Side-chain changes at a nanobody interface with ribosomal protein uL13

The target was large ribosomal subunit protein uL13: MRVIDASGAIYGRLSAYVAKRLLEGEEITIVNASKAVITGNKEFIIEKFKERLDIGSVRKGPYYPKTPENILRRSIGDMLPKKITKGKEALARCRVYRNTPPDIEKEKVEKVDGVVTDKVSGIITLGDLSKELGGY

The starting binder was a nanobody: QVQLVESGGGLVQAGGSLRLSCAASGSISSINSMGWYRQAPGKQRELVAAIARKGVTDYGDFVKGRFTISRGNAKNTVYLQMNSLSVEDTAVYYCAAQGLRGPFDRVDYWGQGTQVTVSS

Structure prediction before any mutation:
Amino acid sequence: MRVIDASGAIYGRLSAYVAKRLLEGEEITIVNASKAVITGNKEFIIEKFKERLDIGSVRKGPYYPKTPENILRRSIGDMLPKKITKGKEALARCRVYRNTPPDIEKEKVEKVDGVVTDKVSGIITLGDLSKELGGY
Amino acid sequence: QVQLVESGGGLVQAGGSLRLSCAASGSISSINSMGWYRQAPGKQRELVAAIARKGVTDYGDFVKGRFTISRGNAKNTVYLQMNSLSVEDTAVYYCAAQGLRGPFDRVDYWGQGTQVTVSS
Repeated sequence: MRVIDASGAIYGRLSAYVAKRLLEGEEITIVNASKAVITGNKEFIIEKFKERLDIGSVRKGPYYPKTPENILRRSIGDMLPKKITKGKEALARCRVYRNTPPDIEKEKVEKVDGVVTDKVSGIITLGDLSKELGGY
Repeated sequence: QVQLVESGGGLVQAGGSLRLSCAASGSISSINSMGWYRQAPGKQRELVAAIARKGVTDYGDFVKGRFTISRGNAKNTVYLQMNSLSVEDTAVYYCAAQGLRGPFDRVDYWGQGTQVTVSS
């Protein structure tokens, strides 16, 4: 089992990395999902997520998640072939936490090279996004 | 399915202006945002501008106020007004659309691209 720190990771790039490793058979736990980031204009990002939520609330489609851990898990799942057993089993090997649970704190935690951004502006964390969506 | 058709590319001298247009057709009710990306030879495709359904915009850092994205009276058309062009803006410009489902940051639909060439 690998424990990955999502802090500062661009959530789409992290999701692609994790989805690939899950298909290869790895078990992955992600911590600090609230500190994963989306790059771009904050108001633009919030508006796009709100539009997804509005469509789900008035139509028969599946609702879109509002919490940081479920937004990230949904992104990973969207990159897997969920209609077949291989994809379902791959997603089942993934756990995503908003923060770092006490029983995980003693594990070795790693960051993935190439997905972490050094930008300090033009980003929003999944935590801050979730608050704007009413998720916590 | 969504189809995107670009127009307005061409040759322009440095300091000049161009206006790109993109029309979407097909399942346009599934579109969450539309915008423009560009790709110069040997470089990765990069965001130029995007506009959400309610008009909120995003721009690539290199734009620095020189370009403006807007929506036409028809909700399925977007424009890119490009001013103060330099040779470094030479690239193929692609209309792009993102849907309401799937990975949030993934562009779901691409146009064929239109060449913009800026001469000195």

The site was mostly helical. The nanobody's CDR1 and CDR2 loops faced target F44 and the charged E47, K48 and E51, while CDR3 reached target Y11, F49, R52, D78 and M79. Numbering is sequential along each chain and follows no antibody scheme. All structures and binding outcomes here were produced by computation, and none was measured. Each trial mutated the best binder so far, called the incumbent.

Trial 1 combined A50E and F104G. Binder A50 had rested on target F44, and binder F104 among target Y11, I38, I45, K48, F49 and R52. The variant underperformed the starting design by a wide margin in silico. The glutamate still met F44, but the glycine offered only a backbone hydrogen bond to K48. Losing so much hydrophobic contact was probably costly, as a charge beside an aromatic ring may also have been.

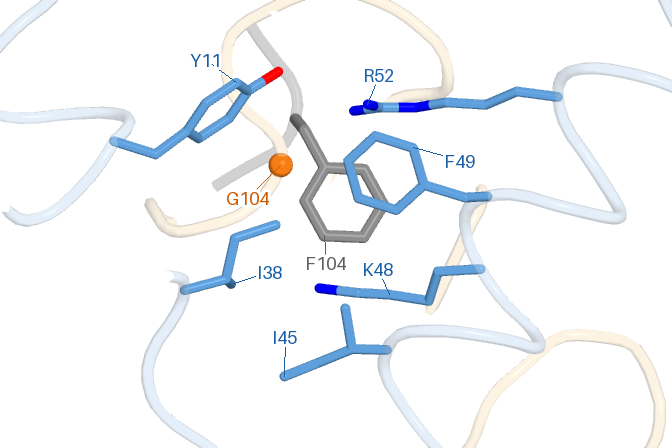
F104G among target Y11, I38, I45, K48, F49 and R52, with the old side chain gray, the new orange and target residues blue. These views use one predicted model apiece and draw its polar contacts as dashes; the discussion ignores those that don't recur across predictions.

Trial 2 introduced S30I, N32L, S33Y and Q98D. Binder S30 had no stable partner, N32 and Q98 hydrogen-bonded to target K48, and S33 lay against target F44 and K48. By the score, the result was inferior. The aspartate formed salt bridges with target K48 and R52, the tyrosine kept the serine's partners, and the isoleucine grazed target R59. The leucine met target E51 and R52 but could not hydrogen-bond to the K48 backbone. These mixed changes offered no clear explanation.

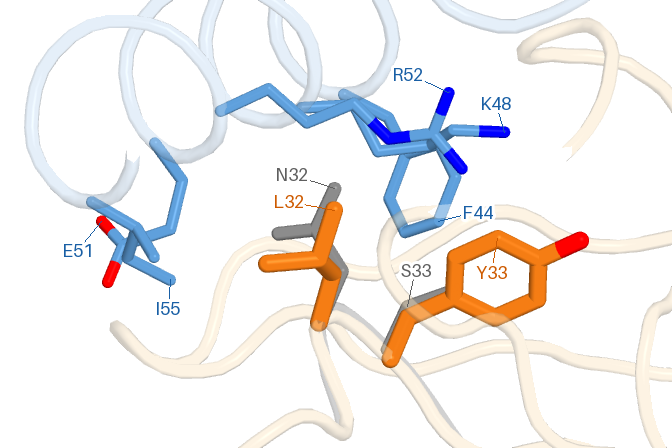
N32L and S33Y beside target F44, K48, E51 and R52.

Trial 3 paired S30I, at a position without lasting contacts, with N32Q, where asparagine had bonded to the backbone of target K48. This design outperformed the start in silico and became the incumbent. Glutamine kept that bond and added hydrogen bonds to target E51 and R52. Since the isoleucine found no steady partner, the longer amide was the likelier cause, though it was not tested alone.

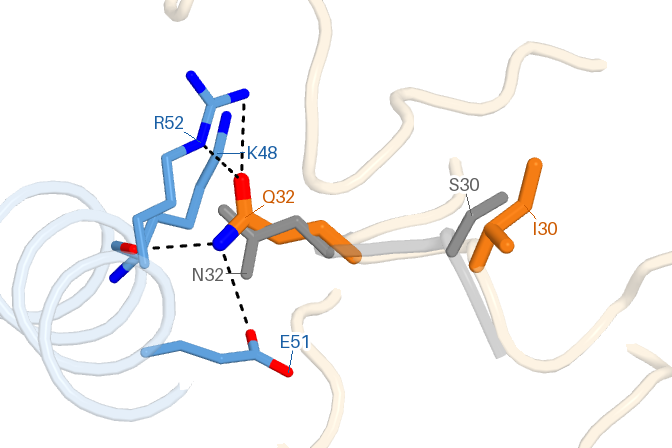
N32Q and S30I with target K48, E51 and R52.

In trial 4 the mutations were A50V, D58L and L100E. The alanine had touched target F44, the aspartate target G40, N41 and F44, and the leucine target E51, R52 and I55. The variant was far inferior by the score. It could not be placed reliably on the target, so contacts could not explain the loss. Removing the aspartate's hydrogen bond to the N41 backbone, or bringing an acid near E51, may have contributed.

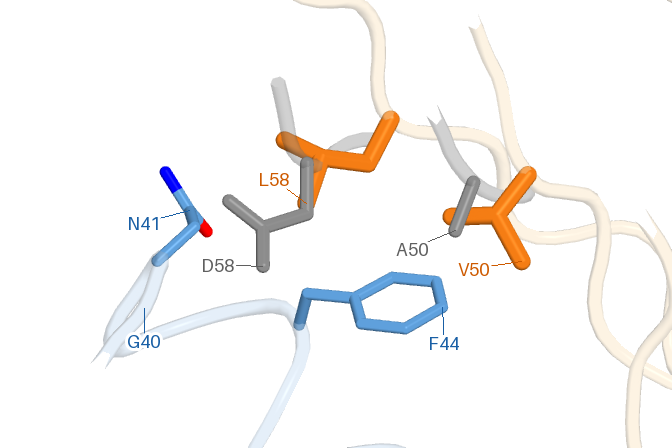
D58L and A50V with target G40, N41 and F44.

Trial 5 altered CDR3 with G102L and P103R. The glycine backbone had bonded to target R52, and the proline had leaned on target D78. In silico, the pair underperformed the incumbent. Leucine reached target Y64 and R74, arginine only brushed R52 and D78, and binder D105 lost its bond to the target G12 backbone. Glycine permits unusual backbone angles and proline restricts them, so replacing both may have disturbed the loop's shape.

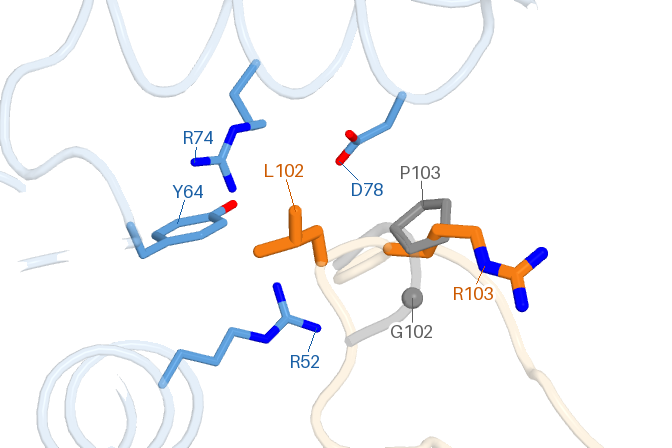
P103R and G102L near target R52, Y64, R74 and D78.

Trial 6 brought together A52L, K54R and F104L. The alanine had contacted only target F44, the lysine had paired with target E47, and the phenylalanine had occupied the patch around target Y11 and F49. The design proved superior by the score, and all three mutations were carried forward. Binder L52 spanned target F44, E47, K48 and E51, and binder R54 formed a salt bridge with target D54. Binder L104 gave up target I38 and I45 but made backbone hydrogen bonds to Y11 and K48. Broader CDR2 packing and a better-seated CDR3 were both plausible causes.

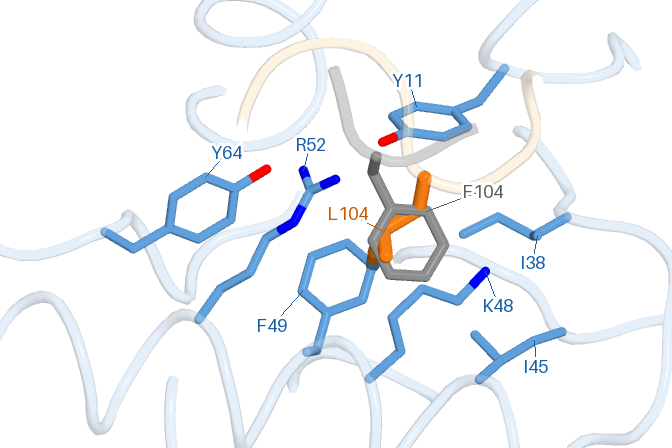
F104L amid target Y11, I38, I45, K48, F49 and R52.

Trial 7 comprised Q32I, S33Y, V56I and R101Y. The glutamine had hydrogen-bonded to target K48, E51 and R52, and the valine had touched target E47. The serine had only skimmed K48, and the arginine target R52 and D78. The variant outperformed the incumbent in silico and replaced it. Binder I32 lay against target K48 and R52, the tyrosines at 33 and 101 against K48 and D78 respectively, and I56 against E47. Added packing on these charged side chains may have outweighed the lost hydrogen bonds.

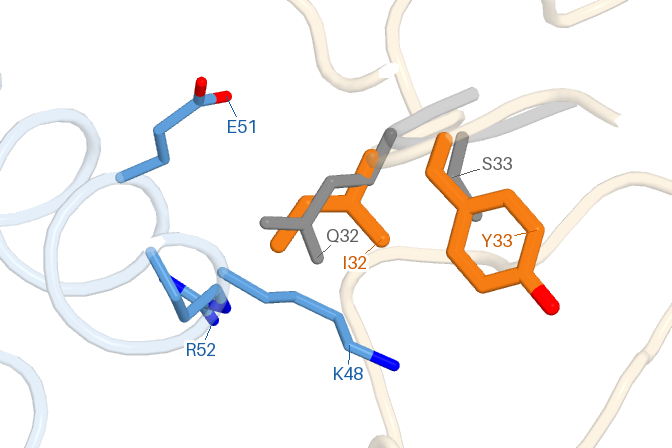
Q32I and S33Y next to target K48, E51 and R52.

Trial 8 joined three reversions, I32N, L52A and R54K, to D58E. The outgoing isoleucine had touched target K48 and R52, the leucine the helix from F44 to E51, the arginine E51 and D54, and the aspartate N41 and F44. The combination underperformed heavily in silico. Asparagine made only glancing contacts and alanine reached F44 alone, although lysine formed salt bridges with target E47 and D54 and glutamate kept the aspartate's partners. Thinner packing along the helix seemed the likeliest cause.

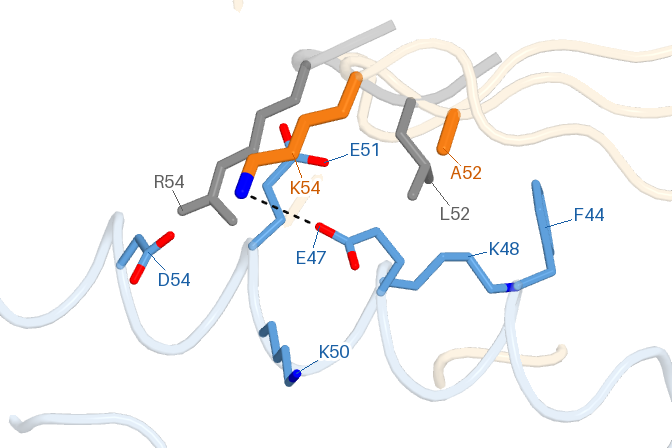
R54K and L52A along target F44, E47, K48, E51 and D54.

Trial 9 tested I56V, Y101G and L104F, at side chains that had met target E47, target D78, and target F49 and R52, respectively. By the score it was far inferior. Valine retained E47 and phenylalanine regained target I38 and I45, while glycine traded the packing on D78 for a backbone bond to R52. The missing tyrosine may have mattered, or the larger ring at 104 may have fitted less well despite its reach.

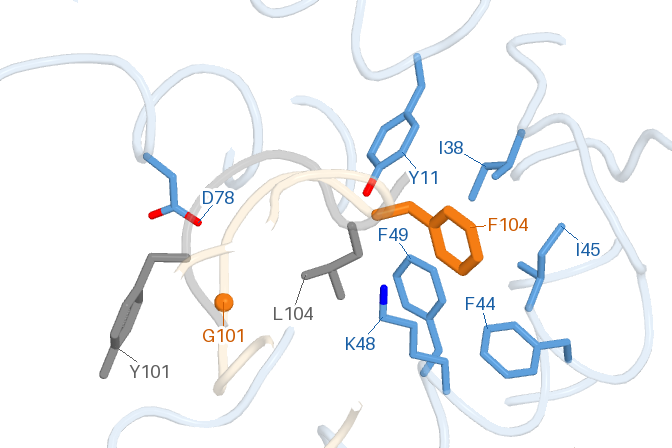
L104F and Y101G with target Y11, I38, I45, F49 and D78.

Trial 10 made the mutations P103V and R106F. The proline had sat against target Y11, G12 and M79, while the arginine had scarcely reached M79. This variant greatly underperformed in silico. Phenylalanine covered G12 and M79, but valine kept only M79, and binder L104 lost its backbone bond to Y11. The proline ring may therefore have helped to position its neighbour.

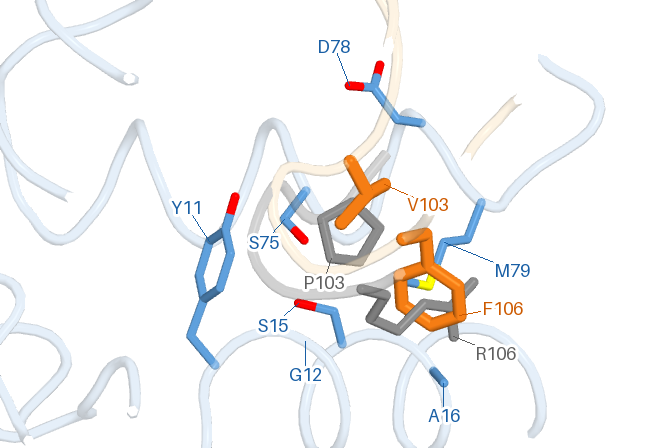
P103V and R106F near target Y11, G12 and M79.

In trial 11, L52D and I56Y replaced a leucine lying across target F44, E47, K48 and E51 and an isoleucine touching E47. The outcome was much inferior by the score. Tyrosine contacted F44 and E47, whereas aspartate packed only against F44 and sat close to the negative E51. Charge repulsion and lost nonpolar surface probably outweighed the salt bridges gained by binder R53 and R54.

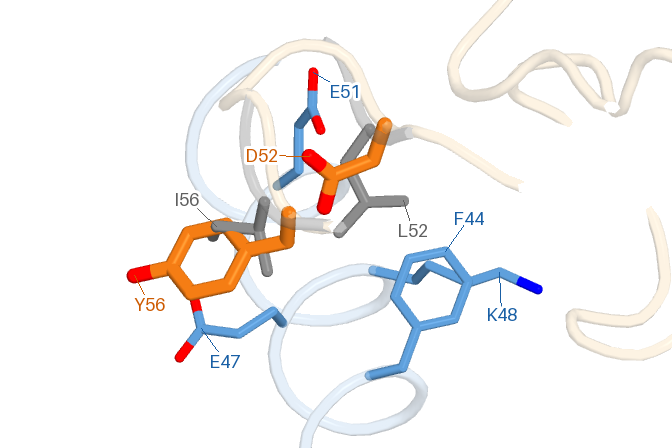
L52D and I56Y facing target F44, E47, K48 and E51.

Trial 12 combined Y33S, I56V, L104F and R106H. On the target, the tyrosine had contacted K48, the isoleucine E47, the leucine side chain F49 and R52, and the arginine, faintly, M79. In silico the design underperformed by a large margin. Serine hardly reached K48 and histidine had no stable partner, though valine and phenylalanine both made contacts. Binder P103 left target Y11 and G12, suggesting that CDR3 had been unseated, perhaps by the adjacent ring.

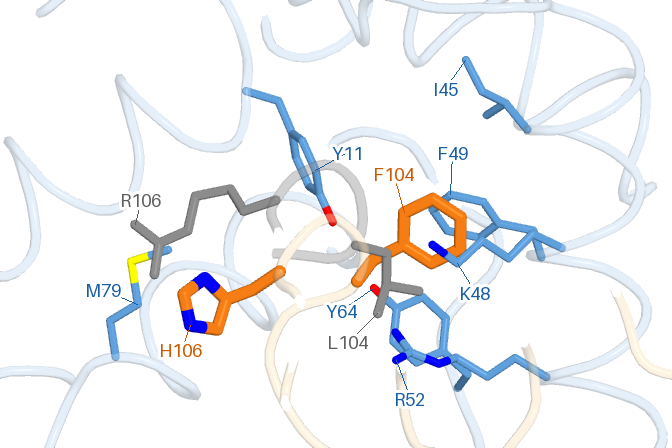
L104F and R106H with target Y11, K48, F49 and M79.

Trial 13 introduced A50T, Q98S and Y101F. The alanine had adjoined target F44, the glutamine had hydrogen-bonded to target K48, and the tyrosine had rested on target D78. The variant was markedly inferior by the score. Threonine stayed on F44, but serine lost steady contact and phenylalanine only grazed target R52, R74 and D78. Serine was probably too short to reach K48, and the tyrosine hydroxyl may have helped to orient its ring.

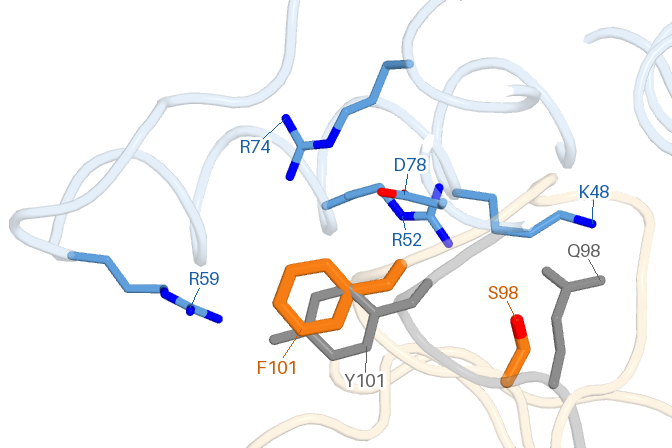
Y101F and Q98S with target K48, R52, R74 and D78.

Trial 14 consisted of I32Q, P103R, L104F and R106E. The isoleucine had packed against target K48 and R52, the proline and leucine together had covered target Y11, G12, F49, R52 and M79, and the arginine had brushed M79. The design underperformed severely in silico. Glutamine recovered its earlier hydrogen bonds, but the binder shifted on the target, with R103 against target D78 and M79, F104 still by F49, and E106 unengaged. Changes in CDR3 may have propagated to CDR2, where binder L52 and R53 lost contacts with target E51.

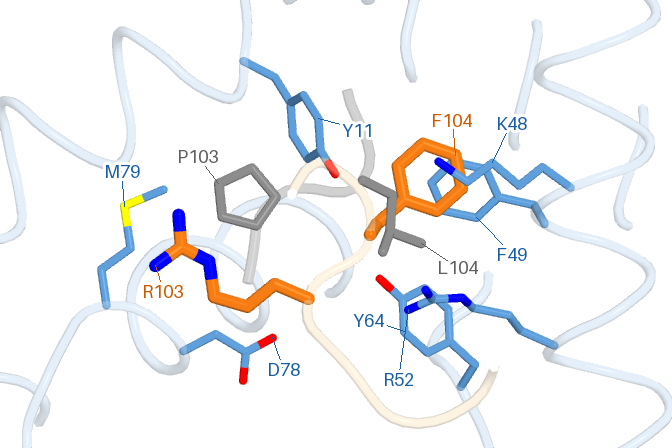
L104F and P103R among target Y11, F49, R52, D78 and M79.

Trial 15 applied A50F, L104W and D105L. The alanine had touched target F44, the leucine backbone had bonded to target Y11 and K48, and the aspartate to the target G12 backbone. By the score, this design was far inferior. Phenylalanine remained on F44 and tryptophan packed widely, but the bonds from 104 and 105 disappeared, and binder L105 merely skimmed K48. The bulky indole may have kept the loop backbone from its partners.

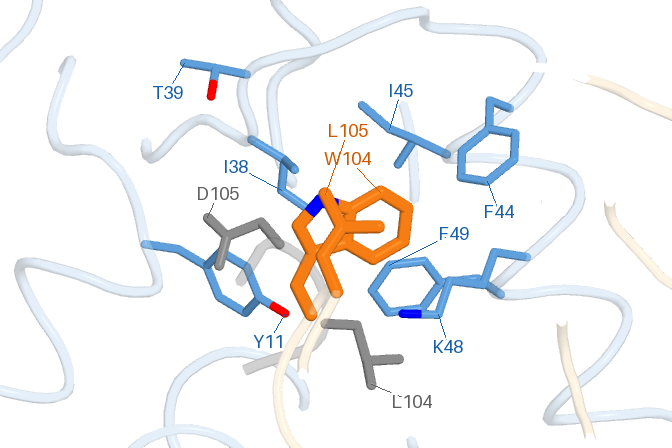
L104W and D105L beside target Y11, I38, F44, K48 and F49.

Trial 16 combined A50I, D58I, L100A and P103H. The first two positions had contacted target F44, the leucine target R52 and I55, and the proline target Y11, G12 and M79. The variant strongly underperformed in silico. Both isoleucines met F44, but alanine kept only I55, and histidine lay on target D78 and M79. Binder Q98 also lost its bond to target K48. A looser CDR3 was one plausible cause among several.

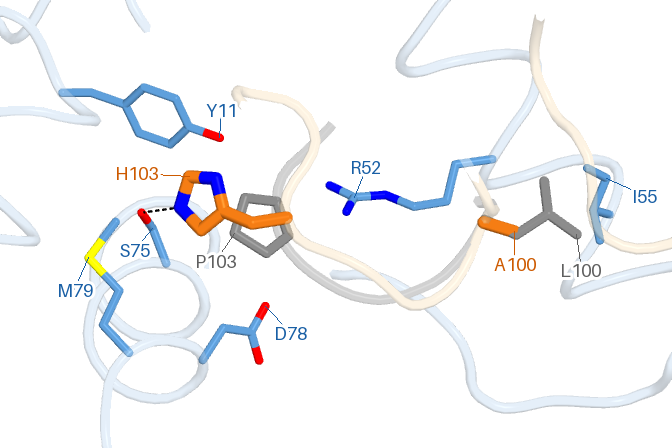
P103H and L100A near target Y11, R52, I55, D78 and M79, with the old binder laid onto the new pose.

The best design overall was that of trial 7, which was far superior to the start by the score and had a confidently predicted interface. It carried S30I, N32I, S33Y, A52L, K54R, V56I, R101Y and F104L.

Its sequence was: QVQLVESGGGLVQAGGSLRLSCAASGSISIIIYMGWYRQAPGKQRELVAAILRRGITDYGDFVKGRFTISRGNAKNTVYLQMNSLSVEDTAVYYCAAQGLYGPLDRVDYWGQGTQVTVSS

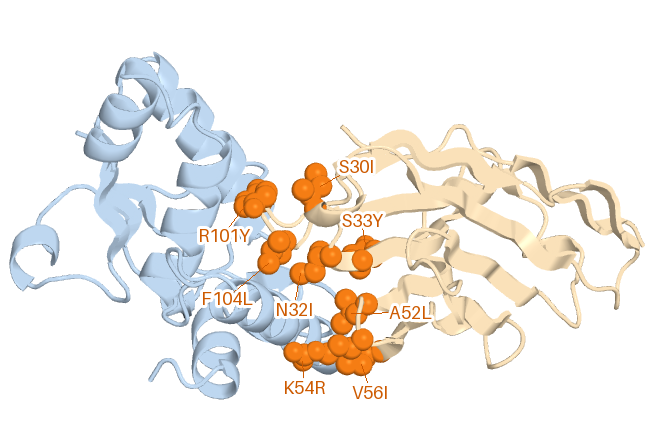
The final complex, with the target pale blue, the binder pale orange and side chains that differ from the start as orange spheres.

Because mutations always came in groups, the preferences at single positions remained inferences. The predictions favored hydrophobic packing along the charged target helix, with binder L52 across target F44 to E51, binder I56 on target E47, and binder I32 and Y33 on target K48. Polar contacts complemented this, from binder R54 to target D54, binder Q98 to target K48, and binder D105 to the target G12 backbone. In the middle of CDR3 they favored leucine at 100, tyrosine at 101, the glycine and proline at 102 and 103, and a medium-sized leucine at 104 that packed on target F49 and R52 while its backbone made hydrogen bonds.

The predictions disfavored an acid at binder position 52, near target E51, and either glycine or a large aromatic ring at 104. Every design that enlarged binder A50 or replaced binder D58, Q98, L100 or P103 also underperformed in silico.